The target is the E3 ubiquitin-protein ligase RKP from Arabidopsis thaliana.

Target sequence: KLHGDLDVSVSQREGISVVHHGVGPPIVGLEEFSICGDIRIVKPPLVLESLALFSSARANACIWKGKWMYEVALETSGIQQLGWATLACPFTDQKGVGDADDSYAFDGRRVSKWNKEAEPYGQSWVAGDVIGCCIDLNCDEIYFYRNGVSLGAAFTGIRKLGPGFGYYPAISLSQGERCELNFGAYPF

Starting nanobody, numbered sequentially along the chain: QVQLQESGGGLVQAGGSLRLSCTTSEMQFTHYAFSWFRQAPGEEREFVGAISWSGGETDYADSVKGRFTISRDNAKNTFYLQMNSLKTEDTAVYYCAADRGIEYTSPSEYDWWGQGTQVTVSS

Backbone model:
């Protein structure tokens, strides 16, 4: 069973500090200064709505070793690209998570996984679904879950960059799309 | 900035063929569904046909089924309208349009449009 939050890494962090496996605050949130597009944020809980045609955001923590998971509760069921990106991954009004080769996304509206190009993957999603977004840098894999059920490994052999150059939780939302993020503040 | 540009229009005799192209820039082409619309003078824009973001689904207006074919070339960021067996009533300005996600038959659903290319079919 995968560890379901950033604090799975707490024992890894205590024995292998955040400096060794990842970096970020003890309570993970969004990096609001780097948002591309226009996202309305409501806290608590952490709910995002894209007001621009296409918006992207990262969490304020990353890892480069070990395992991490976060969840996205879908309030709408349109185009969203959910996954993982490096800090350097370019976000623009046309490019989001999965559009450059240093980012990886699942999109349940188009039932595809994205790493520069699309491949069929997963299942269609509906409002009310909870999507688990998992990265395992011990095995160099990224996985997604829908409502607690594995969709299988989406990406294998993912590009490993080393200490200080890790992967952040990252999402992209088409206009009007809404979701709630859980970085581990409450049980998965 | 996202741009769509049509080309390939012109004058053709009835029964002839033309191929229109829509080239795109500043967009992630493989994320978008594309449609062709046309507008004759004094008329509203009319759906011609659409192709899904993946290229796996196409749809056509009844008036052009069997005569027109839409395709896309992801390597060239271009989608096409092959028009065969042209009729004088096909005379119109042809527009390409894009939506990030899915295809629609209503012009009001599209955010991105080309400037249009004239097709004139003479008898």
């Amino acid at each position: 069973k995968l560890h379901g939050d950033l604090d799975v890494s707490v024992s890894q962090r205590e024995g292998i500090s955040v400096v060794h496996h990842g970096v970020g605050p003890p309570i993970v949130g969004l990096e609001e200064f780097s948002i591309c597009g226009d996202i309305r944020i409501v806290k608590p809980p952490l709910v995002l709505e894209s007001l621009a045609l296409f918006s992207s955001a990262r969490a304020n923590a990353c890892i480069w070793k070990g395992k991490w998971m976060y969840e996205v509760a879908l309030e709408t069921s349109g185009i969203q690209q959910l996954g993982w990106a490096t800090l350097a991954c370019p976000f623009t009004d046309q490019k989001g998570v999965g559009d450059a080769d240093d980012s990886y996304a699942f999109d349940g509206r188009r039932v595809s996984k994205w790493n520069k190009e699309a491949e069929p993957y997963g299942q269609s999603w509906v409002a009310g679904d909870v999507i688990g977004c998992c990265i395992d840098l011990n095995c160099d894999e990224i996985y997604f879950y829908r409502n607690g059920v594995s969709l299988g490994a989406a990406f294998t052999g993912i590009r490993k960059l080393g200490p200080g150059f890790g992967y952040y939780p990252a999402i992209s939302l088409s206009q009007g799309e809404r979701c709630e993020l859980n970085f581990g503040a409450y049980p998965f | 900035q996202v741009q769509l540009q049509e080309s390939g229009g012109g004058l053709v005799q009835a029964g002839g063929s033309l191929r229109l192209s829509c080239t795109t820039s500043e967009m992630q082409f493989t994320h978008y569904a594309f449609s062709w619309f046309r507008q004759a003078p004094g008329e509203e824009r009319e759906f011609v046909g659409a192709i899904s973001w993946s290229g796996g689904e196409t749809d056509y207006a009844d008036s052009v089924k069997g005569r027109f074919t839409i395709s896309r070339d992801n390597a060239k960021n271009t989608f096409y309208l092959q028009m065969n067996s042209l009729k004088t009533e096909d005379t119109a300005v042809y527009y390409c349009a894009a939506d990030r996600g899915i295809e629609y038959t209503s012009p009001s659903e599209y955010d991105w449009w080309g400037q249009g290319t004239q097709v004139t079919v003479s008898s």

All structures and outcomes described here come from model predictions, and none has been measured experimentally.

The first variant makes the CDR3 edits R100M and W112D, and is probably inferior to the starting design by the score. It removes a positive charge and replaces a large aromatic ring with an acid. Neither design can be placed reliably on RKP, so contacts cannot explain the difference. The starting design remains the incumbent, the best design so far and the base for the next edits.

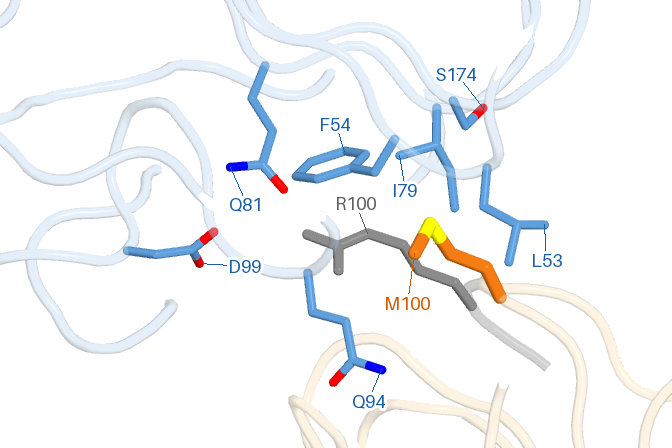
R100M is shown with target residues including F54, Q81, Q94 and D99, with the old side chain in gray, the new one in orange and the target in blue. These views use one predicted model apiece and draw its polar contacts as dashes; only those that persist from model to model count as bonds in the text.

With E26Q in CDR1 and W112Y in CDR3, predicted affinity is higher. The nanobody now takes a defined pose, in which Y112 rests against target L53 and Q26 grazes target Q94. A tyrosine ring offers a suitable nonpolar face to leucine, although this comparison cannot divide the credit between the edits. Both are carried forward.

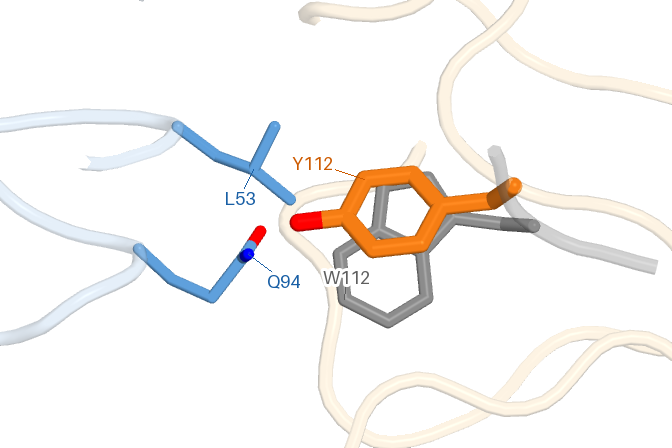
W112Y is shown with target L53 and Q94.

H31F, in CDR1, is predicted to be deleterious. In the incumbent, H31 lies against target W114 and its backbone hydrogen-bonds to target R110. Phenylalanine instead meets target F54, I79 and R110, and the pose shifts. Binder T30 takes up a backbone hydrogen bond to target R110, and binder D99 forms a salt bridge with target R109. Binder Q28 gives up its contacts with target Q94 and K95 for a hydrogen bond to the backbone of target D93. The purely hydrophobic ring may favor a different patch and draw the loop out of place. H31 stays.

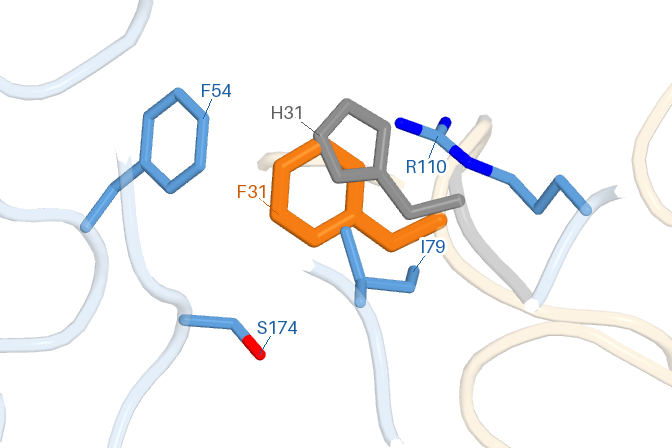
H31F is shown with target F54, I79 and R110, with the old binder overlaid on the new pose.

Combining T30F in CDR1 with R100V in CDR3 gives much lower predicted affinity. T30 has no persistent contact, but R100 lies against target F54 and hydrogen-bonds to the backbone of target Q94, despite the nearby positive charge of target R110. After the edits, the pose is uncertain. Valine lacks arginine's reach and hydrogen-bond donors, which is a plausible cause, but the added bulk at position 30 could also contribute. Neither edit is kept.

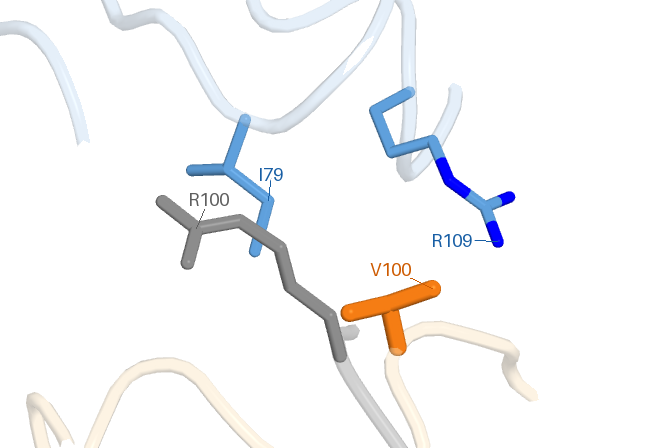
R100V is shown with target I79 and R109, with the old binder overlaid on the new pose.

The variant carrying T30L in CDR1 and I102L in CDR3 is far superior by the score. L30 reaches lightly to target W114, K116 and E117, where threonine has no lasting partner. L102 settles against target R109, which isoleucine only brushes, and binder R100 gains a hydrogen bond to target Q81. Both edits replace a beta-branched residue with one that branches farther from the backbone, which may help nonpolar surface reach the target. Their separate effects are unknown, and both enter the incumbent.

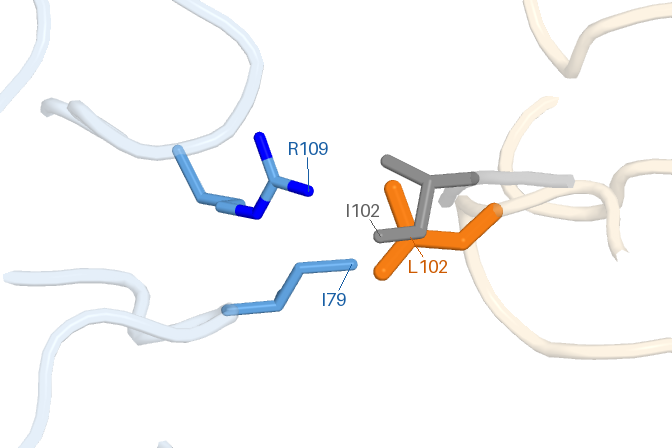
I102L is shown with target I79 and R109.

Q28H, in CDR1, lowers predicted affinity. Like glutamine, histidine lies against target Q94 and K95 and hydrogen-bonds to Q94 through its backbone, and it adds contact with target D99. Elsewhere, binder V2 meets target Q94 and binder R100 meets target I79. However, R100 loses its salt bridge with target D99, and binder D111 leaves target L53. The added packing may be too little to repay these losses. The incumbent is unchanged.

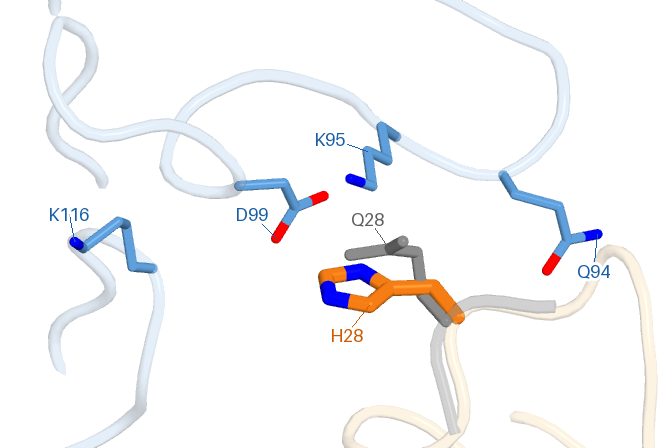
Q28H is shown with target Q94, K95, D99 and K116.

Y112W restores the starting residue at this CDR3 position and is predicted to be strongly deleterious. Tyrosine sits against target L53, whereas with tryptophan the nanobody has no dependable placement. This single edit isolates the importance of Y112 and suggests that it contributed to the earlier gain alongside E26Q. The larger indole may fit poorly beside L53, though an uncertain pose cannot confirm that. Y112 is retained.

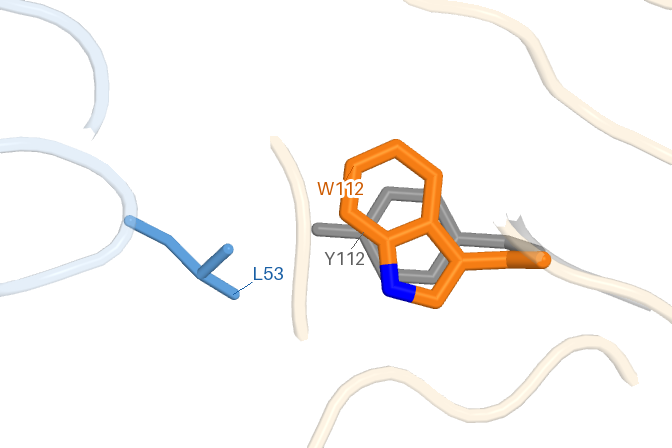
Y112W is shown with target L53, with the old binder overlaid on the new pose.

With L30Y in CDR1, the variant is inferior by the score. Leucine's light contacts with target W114, K116 and E117 give way to firmer packing of tyrosine against W114, and binder W53 gains contact with target S112. Meanwhile, binder R100 loses its hydrogen bond to the backbone of target Q94, and binder D111 separates from target L53. Accommodating the ring in CDR1 seems to come at the expense of CDR3, so the local gain is a poor guide to the whole interface. L30 remains.

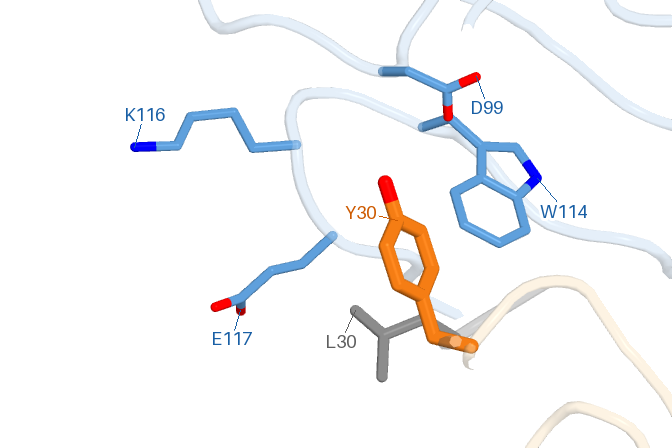
L30Y is shown with target D99, W114, K116 and E117.

After M27Q in CDR1, predicted affinity is much lower. Methionine only skims target Q94, yet the glutamine variant cannot be docked with confidence. So faint a contact does not explain the size of the effect. One possibility is that the hydrophobic methionine supports the shape of CDR1 from within the nanobody. The incumbent keeps M27.

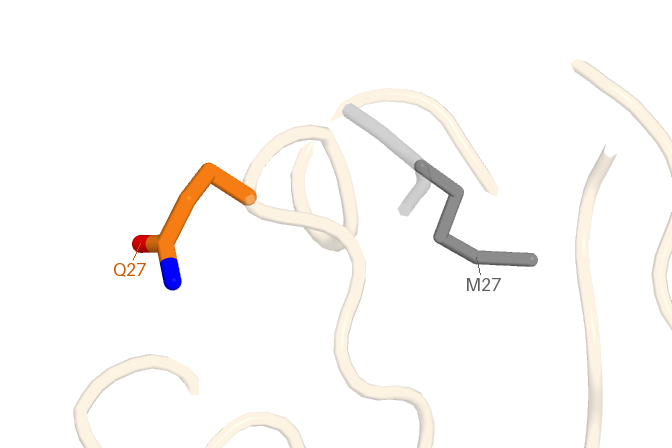
M27Q is shown with the old binder overlaid on the new pose and no target residue near enough to draw.

The CDR1 edit Q28Y is predicted to be deleterious. Tyrosine preserves the backbone hydrogen bond to target Q94 and the packing against target Q94 and K95. It also touches target D99 and hydrogen-bonds to the backbone of target K116. Binder R100, however, now sits close to the like charge of target R110. Both histidine and tyrosine at position 28 reach D99 and alter the surroundings of R100, suggesting that a ring here disturbs this charged cluster. The edit is dropped.

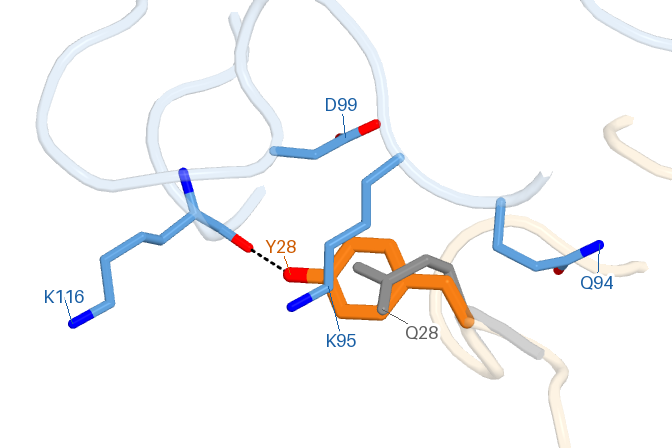
Q28Y is shown with target Q94, K95, D99 and K116.

Q28E, at the same position, is predicted to be beneficial. Glutamate keeps glutamine's backbone hydrogen bond to target Q94 and its packing against target Q94 and K95, and adds a salt bridge with K95. Binder L30 also settles against target E117. The likely advantage is a complementary charge with almost no change in size or shape. E28 joins the incumbent.

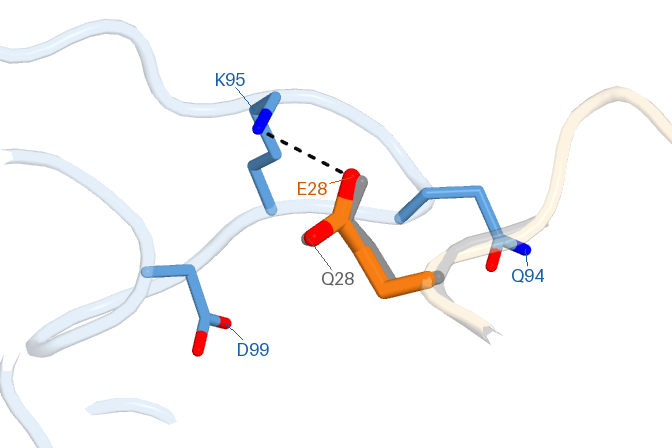
Q28E is shown with target Q94, K95 and D99.

Together, M27K in CDR1 and L102R in CDR3 make a variant that is far inferior by the score. In the incumbent, M27 brushes target Q94 and L102 lies against target I79 and R109. With the added positive charges, no reliable pose emerges. Arginine may be repelled by target R109, while lysine may disturb CDR1 as glutamine appears to. Either could account for the result, and neither is adopted.

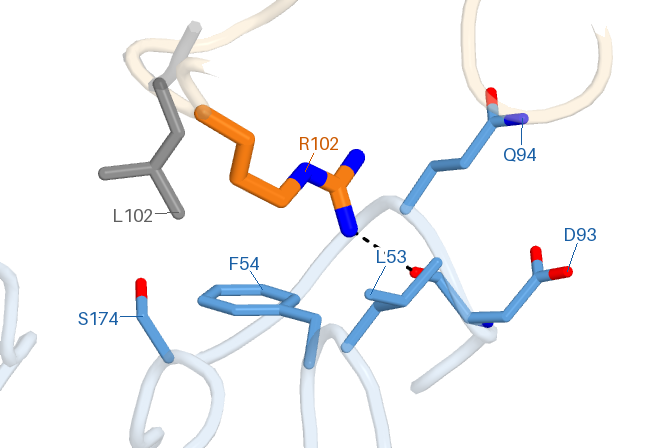
L102R is shown with target L53, F54, D93 and Q94, with the old binder overlaid on the new pose.

For the CDR3 pair L102Y and Y112R, predicted affinity is far lower. Y102 stays against target I79 and hydrogen-bonds to its backbone, but lacks leucine's contact with target R109. R112 only grazes target L53, which also loses contact with binder D111, while binder L30 gains packing against target W114. Poorer coverage of the nonpolar L53 would fit the sensitivity of position 112, although the effect of L102Y cannot be separated out. The incumbent stands.

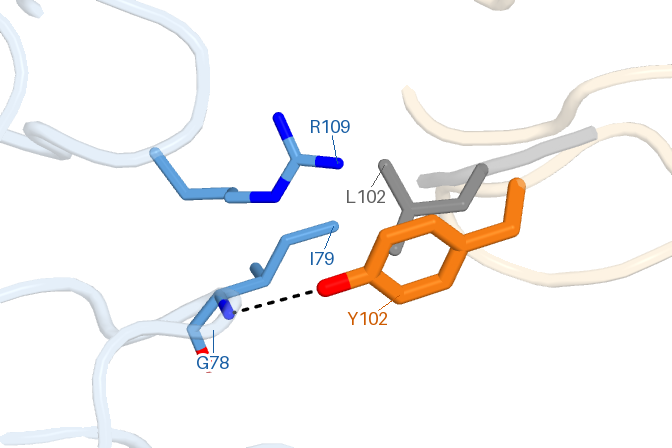
L102Y is shown with target G78, I79 and R109.

M27T in CDR1 with W53F in CDR2 is predicted to be strongly deleterious. W53 spans target R110, W114 and A118, and the smaller phenylalanine no longer reaches A118. Position 27 trades a faint contact with target Q94 for one with target K95. Binder E28 loses its backbone hydrogen bond to Q94 and its salt bridge with K95, and comes near the negative charge of target D99. Binder Y32 also loses its packing against Q94, while the backbone of binder Q1 gains a hydrogen bond to target D93. The CDR1 losses fit a structural role for M27, but W53F may share the blame. Both edits are discarded.

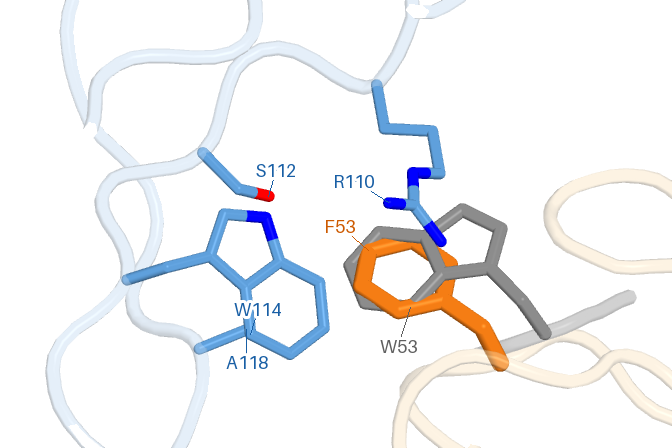
W53F is shown with target R110, S112, W114 and A118.

The best design overall carries E26Q, Q28E, T30L, I102L and W112Y. Its predicted affinity is much higher than that of the starting design, and its interface is modelled with confidence.

Final sequence: QVQLQESGGGLVQAGGSLRLSCTTSQMEFLHYAFSWFRQAPGEEREFVGAISWSGGETDYADSVKGRFTISRDNAKNTFYLQMNSLKTEDTAVYYCAADRGLEYTSPSEYDYWGQGTQVTVSS

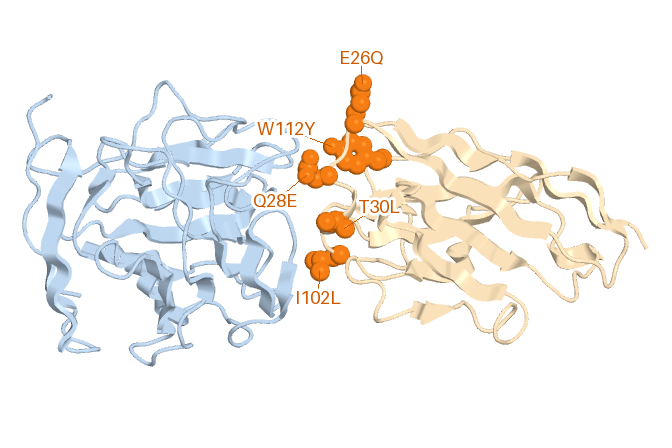
The final complex is shown with the target in pale blue, the binder in pale orange and the side chains that differ from the start as orange spheres.

Against this largely loop-built surface of RKP, the predictions favor a binder with matched polar contacts supported by well-sized nonpolar side chains. In CDR1, they favor glutamate at 28 to pair with target K95, histidine at 31 to hydrogen-bond with target D99 and R110 and lie against W114, and leucine at 30 beside target E117. Binder Y32 hydrogen-bonds to target Q94, and in CDR2 the broad ring of W53 covers target R110, W114 and A118.

In CDR3, the long, positively charged R100 links target F54, Q81, Q94 and D99. L102 supplies nonpolar contact with target I79 and R109, and Y112, alongside D111, covers target L53. Single edits support the preferences at binder positions 27, 28, 30, 31 and 112. Those at 53, 100 and 102 rest on paired edits, and the roles of Y32 and D111 on modelled contacts alone.

The predictions disfavor rings at 28 and 30, phenylalanine at 31, tryptophan and probably charged residues at 112, and polar replacements for M27, despite its slight contact with the target. Extra local contact tends not to pay when it disturbs the interactions of binder R100 or the packing against target L53.